Student: The target is a nuclear transport factor 2 family protein from Gammaproteobacteria, possibly only one domain of it, and the binder is an antibody Fv with a heavy chain (HC) and a light chain (LC). Residues are numbered sequentially along each chain.

Target: MKPVRIIMIAALLAAAATSAADPGKTSPSRSEKAELTALVEAWIDAEVVDDREALEQILDEAFVSTFASGKTLDRTAYIDFIISQDIPPFTVTNDFMALHGDTAVVIDVSESGKTKFTWIAKRVHGQWKVLAQTFTSVQTP

Starting design: VH: EVKLVESGGDLVKPGGSLKLSCAASGFTFSDYWMSWVRQTPDKRLEWVATISKDGGSTYYPDSVKGRFTISRDNAKNTLYLQIDSLKSEDTAIYFCARNFIPVSMDYWGQGTSVTVSS VL: DIVMTQSPATLSVTPGDRVSLSCRASQTIRIYVHWYQQKSHESPRLLIKFADRLESGIPSRFSGSGSGSDFTLSINSVEPEDVGVYYCQNVFTLPTTFGGGTKLEIK

Co-folded model of the target and the binder:
């Protein structure tokens, strides 16, 4: 059964005044920023609680993640790996967010500032799904 | 079967010191973060310390920071809490607790009683 | 620090009643609340993780709901062995904090 949080987030985002994406715009609206922020929070929460069903709703079938080591995992392998880990609750700070039509490019930063997470999402029927993620280590000065 | 047994609680005077122990069995102790939580006479629960799996990181609320020291000996499967500069408000039952995620407790011991009285 | 406020302080019920215990956080903690039961002369026992996830071995009459700052523990048919004090816990931020508890008793 889908967790109430994923359903609530999707319903809240779908209940917001939804408009067609502006294909030429790169700056997110306040509503779009809120949607993408809620998406990454739902993604983090699903990882912390080991919610495979939620992760499958958030991550596109074609999802890939490339880690700082250079290792690349597809959606199934990524979810299996995440569920095998003991991930504590964490937050991220948004460093960059741009939209190109129904595609979003987002860069978030870890609490320590030592890792950046670049991720790409697409919006289909008012619902965002994550297509790809890569981790970049921030080098020390 | 997970088992946590606290000991070392006592009646002590303000300004005194006490060292509590928690013996762990039924699980791989070094795989888990551990916490101490106290229950005051009014039945309120207050977190007082957390320690990482290898003992390298420790965390405390401001109310006890500088007076309480959490430590562990993974070879002995034992968690410790050193309590210095004891105050009357430190009177409580002290529980050790296993964390399935830092500060998230899935098993609690029976508790050991600390009374601070002049 | 995040203050967790539980209500009511005491709840007196008849076996078979459906009951709800409230927990409110002073700011959003998303889903990061746990619920514990403490019976007389016992240590706390984990009931619900992350707002709505039942811990293994806990009877299905217990359930949790809510997100953000308002959370509910429900018992759909109270049994005599459910007598005790129920605590919610913020695990979103340090310091981790507990509510003041709700005492459940049988009339």
């Amino acid at each position: 059964m889908k967790p109430v949080r994923i359903i609530m987030i999707a319903a809240l985002l779908a209940a917001a005044a939804t408009s067609a994406a502006d294909p030429g715009k790169t700056s997110p609206s306040r509503s779009e920023k809120a949607e993408l922020t809620a998406l990454v929070e739902a993604w983090i929460d699903a990882e912390v609680v080991d919610d495979r069903e939620a992760l499958e709703q958030i991550l596109d079938e074609a999802f890939v993640s490339t880690f700082a080591s250079g290792k690349t995992l597809d959606r199934t392998a990524y979810i299996d790996f995440i569920i095998s880990q003991d991930i504590p609750p964490f937050t991220v700070t948004n460093d960059f967010m741009a939209l190109h039509g129904d595609t979003a490019v987002v860069i978030d930063v870890s609490e320590s500032g030592k890792t950046k997470f670049t991720w790409i999402a697409k919006r289909v029927h008012g619902q965002w799904k994550v297509l790809a993620q890569t981790f970049t280590s921030v080098q020390t000065p | 079967e997970v088992k946590l047994v606290e000991s070392g609680g006592d009646l002590v005077k303000p300004g005194g010191s006490l060292k509590l122990s928690c013996a762990a069995s039924g699980f791989t102790f070094s795989d888990y973060w551990m916490s101490w939580v106290r229950q005051t006479p009014d039945k309120r629960l207050e977190w007082v310390a957390t320690i990482s799996k290898d003992g390298g990181s420790t965390y405390y609320p401001d109310s006890v920071k500088g007076r309480f020291t959490i430590s562990r000996d993974n070879a002995k499967n034992t968690l410790y809490l050193q309590i210095d500069s004891l105050k009357s408000e430190d009177t409580a039952i002290y529980f050790c607790a296993r964390n399935f995620i830092p500060v998230s407790m899935d098993y609690w011991g029976q508790g050991t009683s600390v009374t601070v009285s002049s | 620090d995040i203050v967790m406020t539980q209500s009511p302080a005491t709840l007196s019920v008849t076996p078979g009643d459906r009951v709800s215990l409230s927990c409110r956080a002073s700011q959003t903690i998303r889903i990061y609340v746990h619920w514990y039961q403490q019976k007389s002369h016992e240590s706390p026992r984990l009931l619900i993780k992350f707002a709505d996830r039942l811990e293994s071995g806990i009877p299905s009459r217990f359930s949790g709901s809510g997100s953000g700052s308002d959370f509910t523990l429900s018992i759909n048919s109270v049994e005599p062995e459910d007598v005790g004090v129920y605590y919610c816990q913020n695990v979103f931020t340090l310091p981790t904090t507990f509510g003041g508890g709700t005492k459940l008793e049988i009339k």

How does the starting design sit on the target?

Tutor: Both structures and outcomes here are computed, not measured, so experiments could disagree. In the model, the Fv covers a patch made of helix and loop. Much of the patch is acidic, with target E41, D45, E47, D50, D51 and D86, while target V48, V49, P88, P89 and F90 offer greasy surface and R5 adds a positive charge. LC R30 forms a salt bridge with target D45 and lies against E41. LC Y32 hydrogen-bonds to D45 and rests on D45, V48 and P89. LC I31 touches R5 and D45, LC F50 covers V48 and V49, LC R53 pairs with D51 and touches V49, and LC F92 meets T91. From the heavy chain, I101 and P102 in CDR-H3 lean on P88.

Student: Take LC Y32->P/R53->V first. One is in CDR-L1, the other in CDR-L2. What happens?

Tutor: This design is predicted to diminish binding strongly, so the baseline stays as it is. Y32 brings a hydrogen bond to target D45 and an aromatic ring over V48 and P89; R53 brings a salt bridge to D51 and contact with V49. Proline and valine can supply neither polar link, which probably matters on an acidic patch. The model can't place either new residue reliably, and the two changes can't be separated.

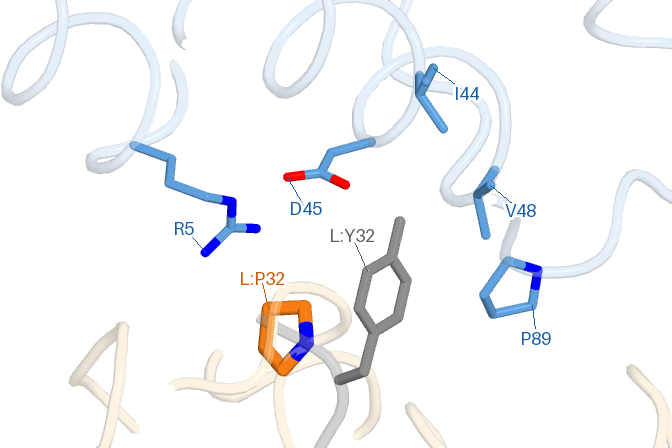
LC Y32->P, laid onto the earlier design's pose near target R5, I44, D45, V48 and P89, with the old side chain gray, the new one orange and the target's residues blue. Only one of the repeated predictions is pictured each time, with dashes for its possible hydrogen bonds; the text counts only contacts that most of the models share.

Student: What about HC K53->R, in CDR-H2? Both residues are positively charged.

Tutor: Binding is predicted to stay about the same, and the baseline is kept. K53 only grazes target D86, whereas R53 forms a salt bridge with it. The pose shifts as well: LC R30's side chain gains a hydrogen bond to the backbone of target F90, while LC I31 loses its contact with R5. Since the charge is the same, a small effect is plausible, even with the extra salt bridge.

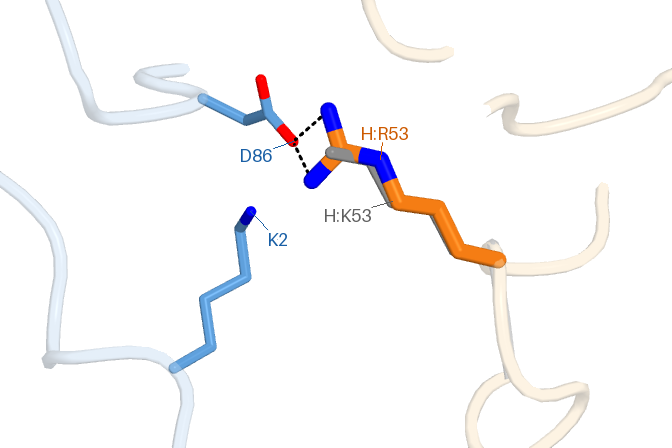
HC K53->R, with the old binder laid onto the new pose, near target K2 and D86.

Student: Now LC Y32->L alone. Leucine is still greasy, but it has no hydroxyl and no ring.

Tutor: It is predicted to diminish binding strongly, and the baseline doesn't move. Here Y32 is the only change, so the loss belongs to this position. Leucine could still touch V48 and P89, but it can't hydrogen-bond to D45 through its side chain, and that is a likely reason for the drop. The model doesn't settle on a dependable position for it.

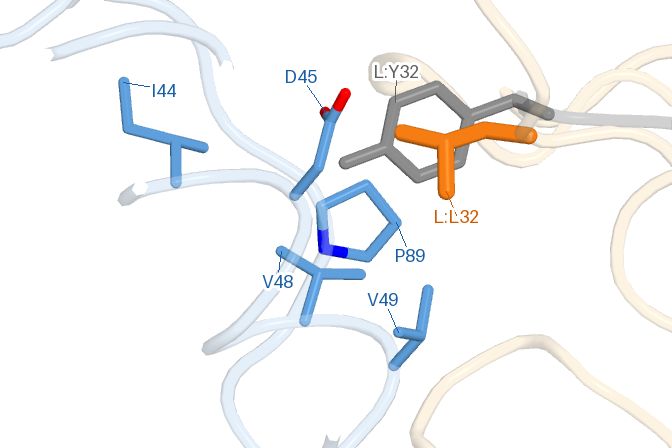
LC Y32->L near target I44, D45, V48, V49 and P89.

Student: Next is HC P102->R, in CDR-H3, where the proline lies against target P88.

Tutor: This change is predicted to boost binding, and the design becomes the new baseline. The contacts don't show why: R102 still lies against P88, and LC I31 loses its contact with R5. One tentative inference is that a positive charge suits the acidic surroundings, even without a salt bridge in the model.

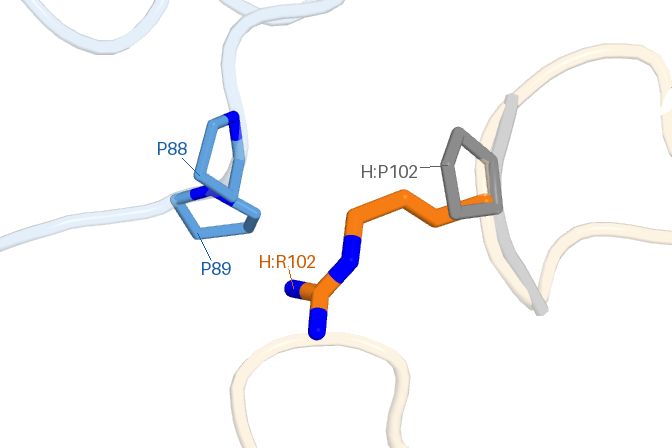
HC P102->R, with the old binder laid onto the new pose, near target P88 and P89.

Student: With R102 in place, consider its neighbour, HC I101->K. That swaps a greasy side chain for a charged one.

Tutor: It is predicted to boost binding again, so K101 joins R102 in the baseline. In the current pose I101 makes only slight contact with target V48 and V49. K101's side chain hydrogen-bonds to the backbone of V48 and forms a salt bridge with D50. Lysine's positive charge beside an aspartate probably explains the gain.

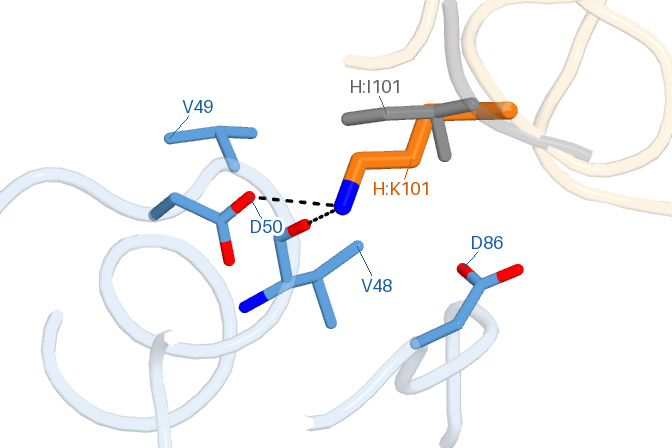
HC I101->K near target V48, V49, D50 and D86.

Student: HC N99->S/LC L94->I comes next, one change in CDR-H3 and one in CDR-L3. What do these residues touch?

Tutor: Neither touches the target consistently, before or after, yet the pair is predicted to boost binding and both changes enter the baseline. Contacts elsewhere rearrange. HC K101 gains a hydrogen bond from its backbone to target D86, and LC F50 regains contact with V48; LC R30 loses its hydrogen bond to the backbone of F90, and LC F92 loses contact with P89. That mixture doesn't explain the gain, and nothing shows which change is responsible.

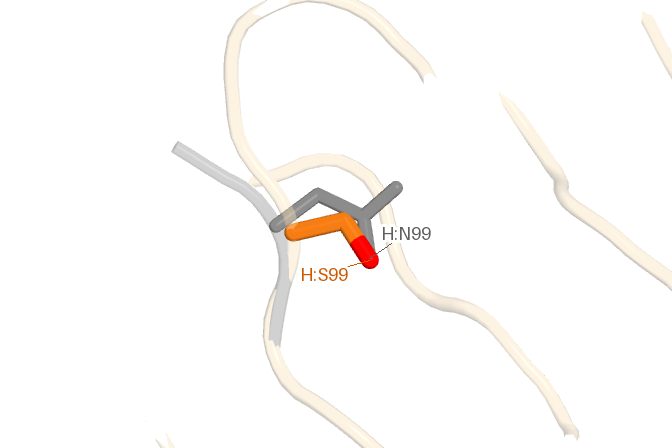
HC N99->S, with the old binder laid onto the new pose and no target residue close enough to be drawn.

Student: How does LC F92->Y in CDR-L3 do? It keeps the ring and adds a hydroxyl.

Tutor: It is predicted to diminish binding, and F92 stays in the baseline. The phenylalanine lies against target T91; the tyrosine moves to P89. HC W33 gains a hydrogen bond to D86 and HC K53 a salt bridge with it, but HC K101 loses its backbone hydrogen bond to D86, LC F50 its contact with V48 and LC R53 its contact with V49. The added polar group may simply fit this contact less well.

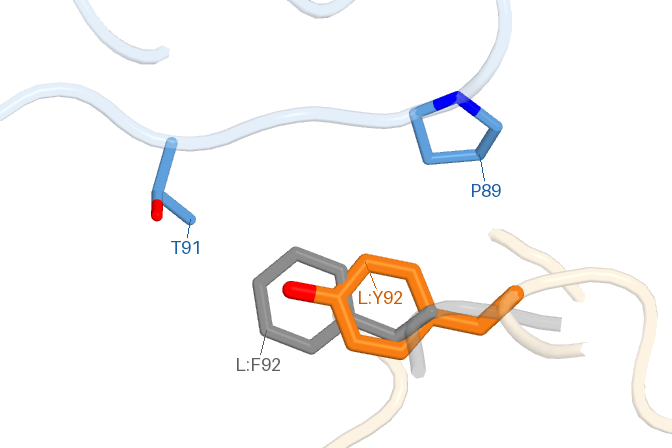
LC F92->Y near target P89 and T91.

Student: LC R30->N/D52->N removes a charge from each of two light-chain loops. What follows?

Tutor: The design is predicted to diminish binding strongly, and the baseline holds. R30 has a salt bridge with target D45 and contact with E41; N30 has no lasting contact with the target. D52, in CDR-L2, sits at the edge of R5's reach, and N52 loses even that. Losing R30's positive charge next to two acids is the likelier cause, though the pair doesn't prove it.

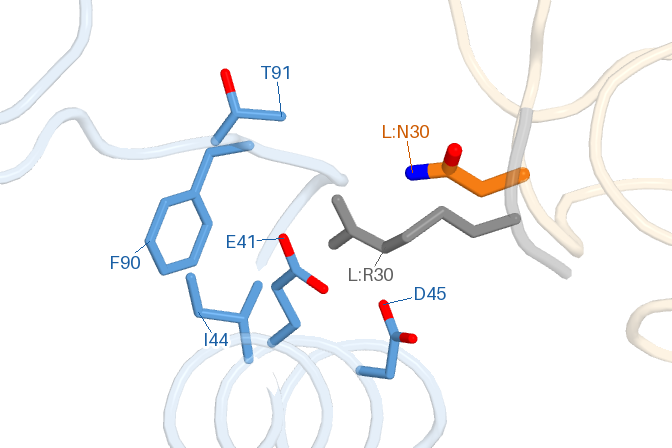
LC R30->N near target E41, I44, D45, F90 and T91.

Student: Then HC F100->E/LC D52->E. One adds a negative charge to CDR-H3; the other only lengthens an acid.

Tutor: Together they are predicted to diminish binding. The baseline remains unchanged. F100 lightly touches target D86, and E100 has no lasting contact. E52 stays only marginally in touch with R5, much as D52 does. Elsewhere, HC W33 gains a hydrogen bond to D86, but K101's backbone loses its own, and LC R30 loses contact with E41. A glutamate near D86 would bring like charges together, a reasonable suspicion that this pair can't confirm.

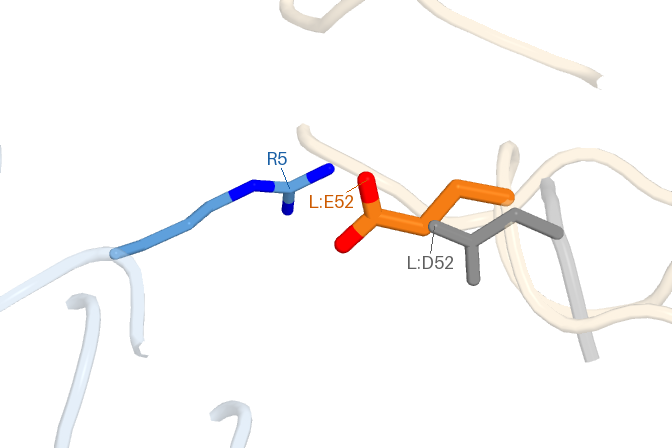
LC D52->E near target R5.

Student: What does LC R30->P/Y32->Q do? Both positions are in CDR-L1, and glutamine can still hydrogen-bond.

Tutor: It is predicted to diminish binding strongly, leaving the baseline as before. Proline removes the charge that pairs with target D45, and glutamine lacks the tyrosine's aromatic ring over V48 and P89. Either loss could hurt, and their shares can't be told apart. The model is unsure where both new residues go.

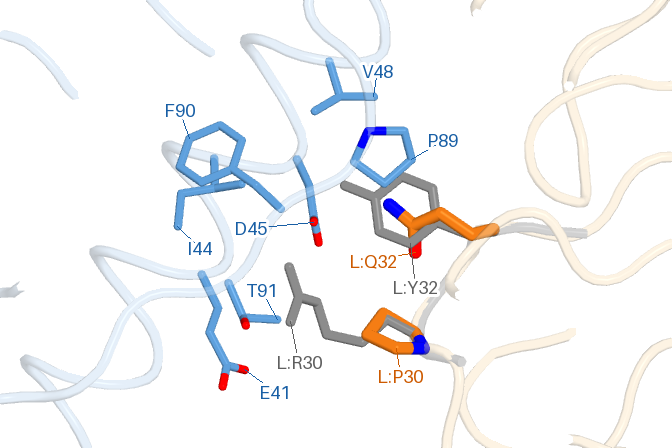
LC R30->P/Y32->Q, laid onto the earlier design's pose, near target E41, I44, D45, V48, P89, F90 and T91.

Student: HC K101->I/LC R53->I puts greasy side chains at two positively charged positions. How does it fare?

Tutor: Binding is predicted to diminish strongly, so K101 and R53 both stay. I101 gives up the salt bridge with target D50 and the hydrogen bonds to V48's backbone and D86, keeping only faint contact with V48 and V49. On the light chain, R53 touches V49, while I53 shifts to R5. Losing two positive charges on an acidic patch probably costs binding, and the 101 part agrees with the earlier gain from I101->K.

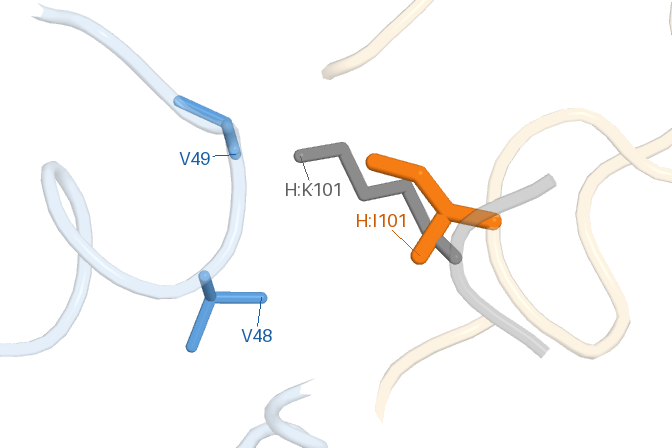
HC K101->I, with the old binder laid onto the new pose, near target V48 and V49.

Student: Would HC R102->Q work, being polar but uncharged?

Tutor: It is predicted to diminish binding, so R102 stays. Q102 keeps the contact with target P88 and even adds a side-chain hydrogen bond to the backbone of D86. Against that, K101 loses its backbone hydrogen bond to D86, and LC F50 loses contact with V48. As with P102, the residue without a positive charge does worse, which fits the charge idea without proving it.

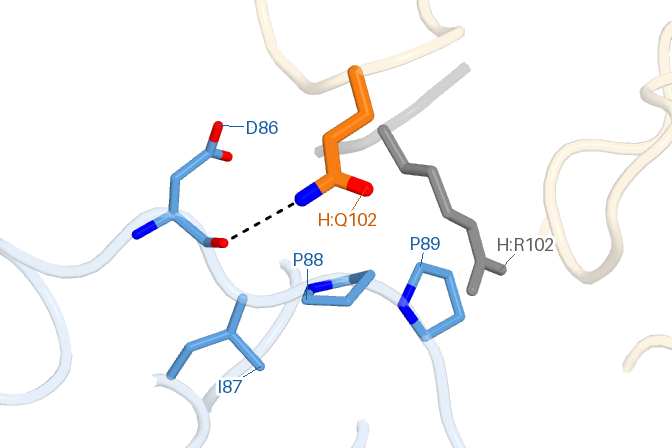
HC R102->Q near target D86, I87, P88 and P89.

Student: And LC D52->E by itself?

Tutor: No real change is predicted, and the baseline keeps D52. The aspartate's slight contact with target R5 disappears, so there is little to lose. This also sheds light on F100->E/D52->E: since D52->E alone is nearly neutral, E100 probably accounts for most of that drop.

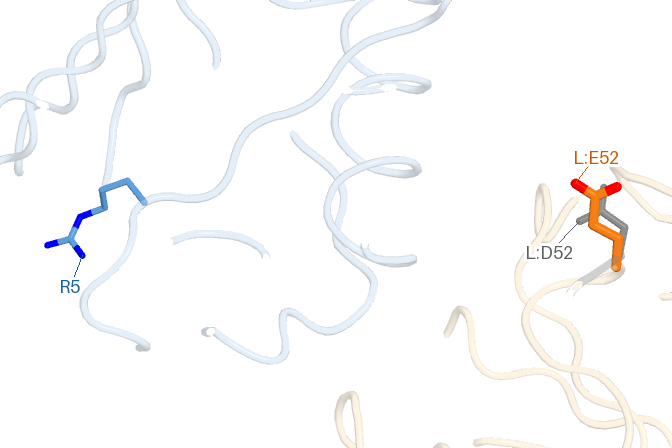
LC D52->E, as a single change, near target R5.

Student: Consider HC K101->R/R102->P, which keeps a positive charge at 101 and restores proline at 102.

Tutor: The pair is predicted to diminish binding, and the baseline stands. R101 looks richer in contacts: salt bridges with target D50 and D86, and side-chain hydrogen bonds to the backbones of V48 and I87. P102 still lies against P88. Losing the charge at 102 may be part of the cost, as P102->R alone is a gain, but the effect of R101 can't be isolated.

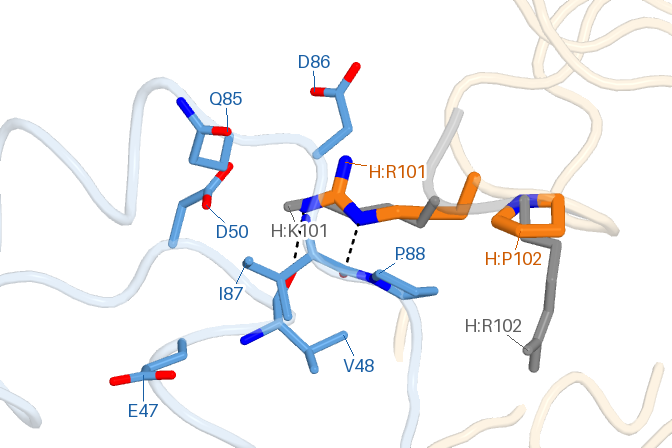
HC K101->R/R102->P near target E47, V48, D50, Q85, D86, I87 and P88.

Student: Which design comes out on top?

Tutor: The baseline that includes HC N99->S, I101->K and P102->R with LC L94->I is the overall best, predicted to bind far more strongly than the starting design.

Final design: VH: EVKLVESGGDLVKPGGSLKLSCAASGFTFSDYWMSWVRQTPDKRLEWVATISKDGGSTYYPDSVKGRFTISRDNAKNTLYLQIDSLKSEDTAIYFCARSFKRVSMDYWGQGTSVTVSS VL: DIVMTQSPATLSVTPGDRVSLSCRASQTIRIYVHWYQQKSHESPRLLIKFADRLESGIPSRFSGSGSGSDFTLSINSVEPEDVGVYYCQNVFTIPTTFGGGTKLEIK

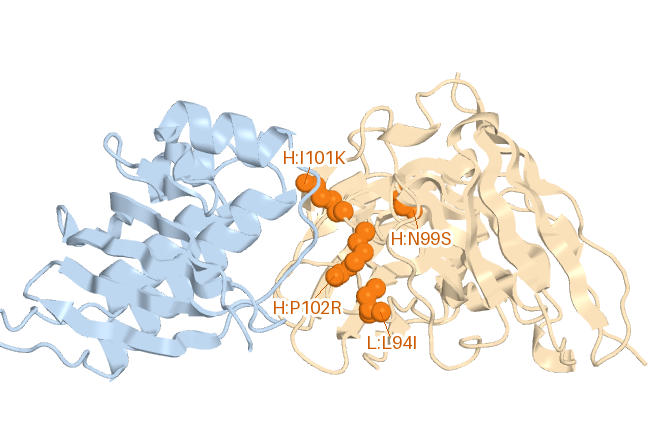
The whole final complex, with the target pale blue, the binder pale orange and the side chains that differ from the start as orange spheres.

Student: So what does this target want from a binder?

Tutor: The predictions favor positive charge against its acidic patch, with aromatic side chains over the greasy parts. LC Y32 is the clearest requirement: leucine alone fails badly, and proline and glutamine fail in pairs, so keep a side chain that offers both a ring and a hydrogen bond. LC R30 should probably stay positive to pair with target D45, though its replacements are only seen alongside other changes. At HC 101, lysine beats isoleucine by reaching D50 and V48; arginine remains unresolved. At HC 102, arginine beats both proline and glutamine, for reasons the contacts don't show. LC F92 is better left without a hydroxyl. LC R53 is worth keeping, but its greasy replacements are never tested alone.

Some positions are forgiving: HC 53 accepts lysine or arginine, and LC 52 accepts aspartate or glutamate. Avoid removing positive charge near the target's acids, and be wary of adding negative charge near D86. Don't judge by contact lists alone, either, because HC R102->Q and HC K101->R/R102->P both gain hydrogen bonds and are still predicted to bind less well.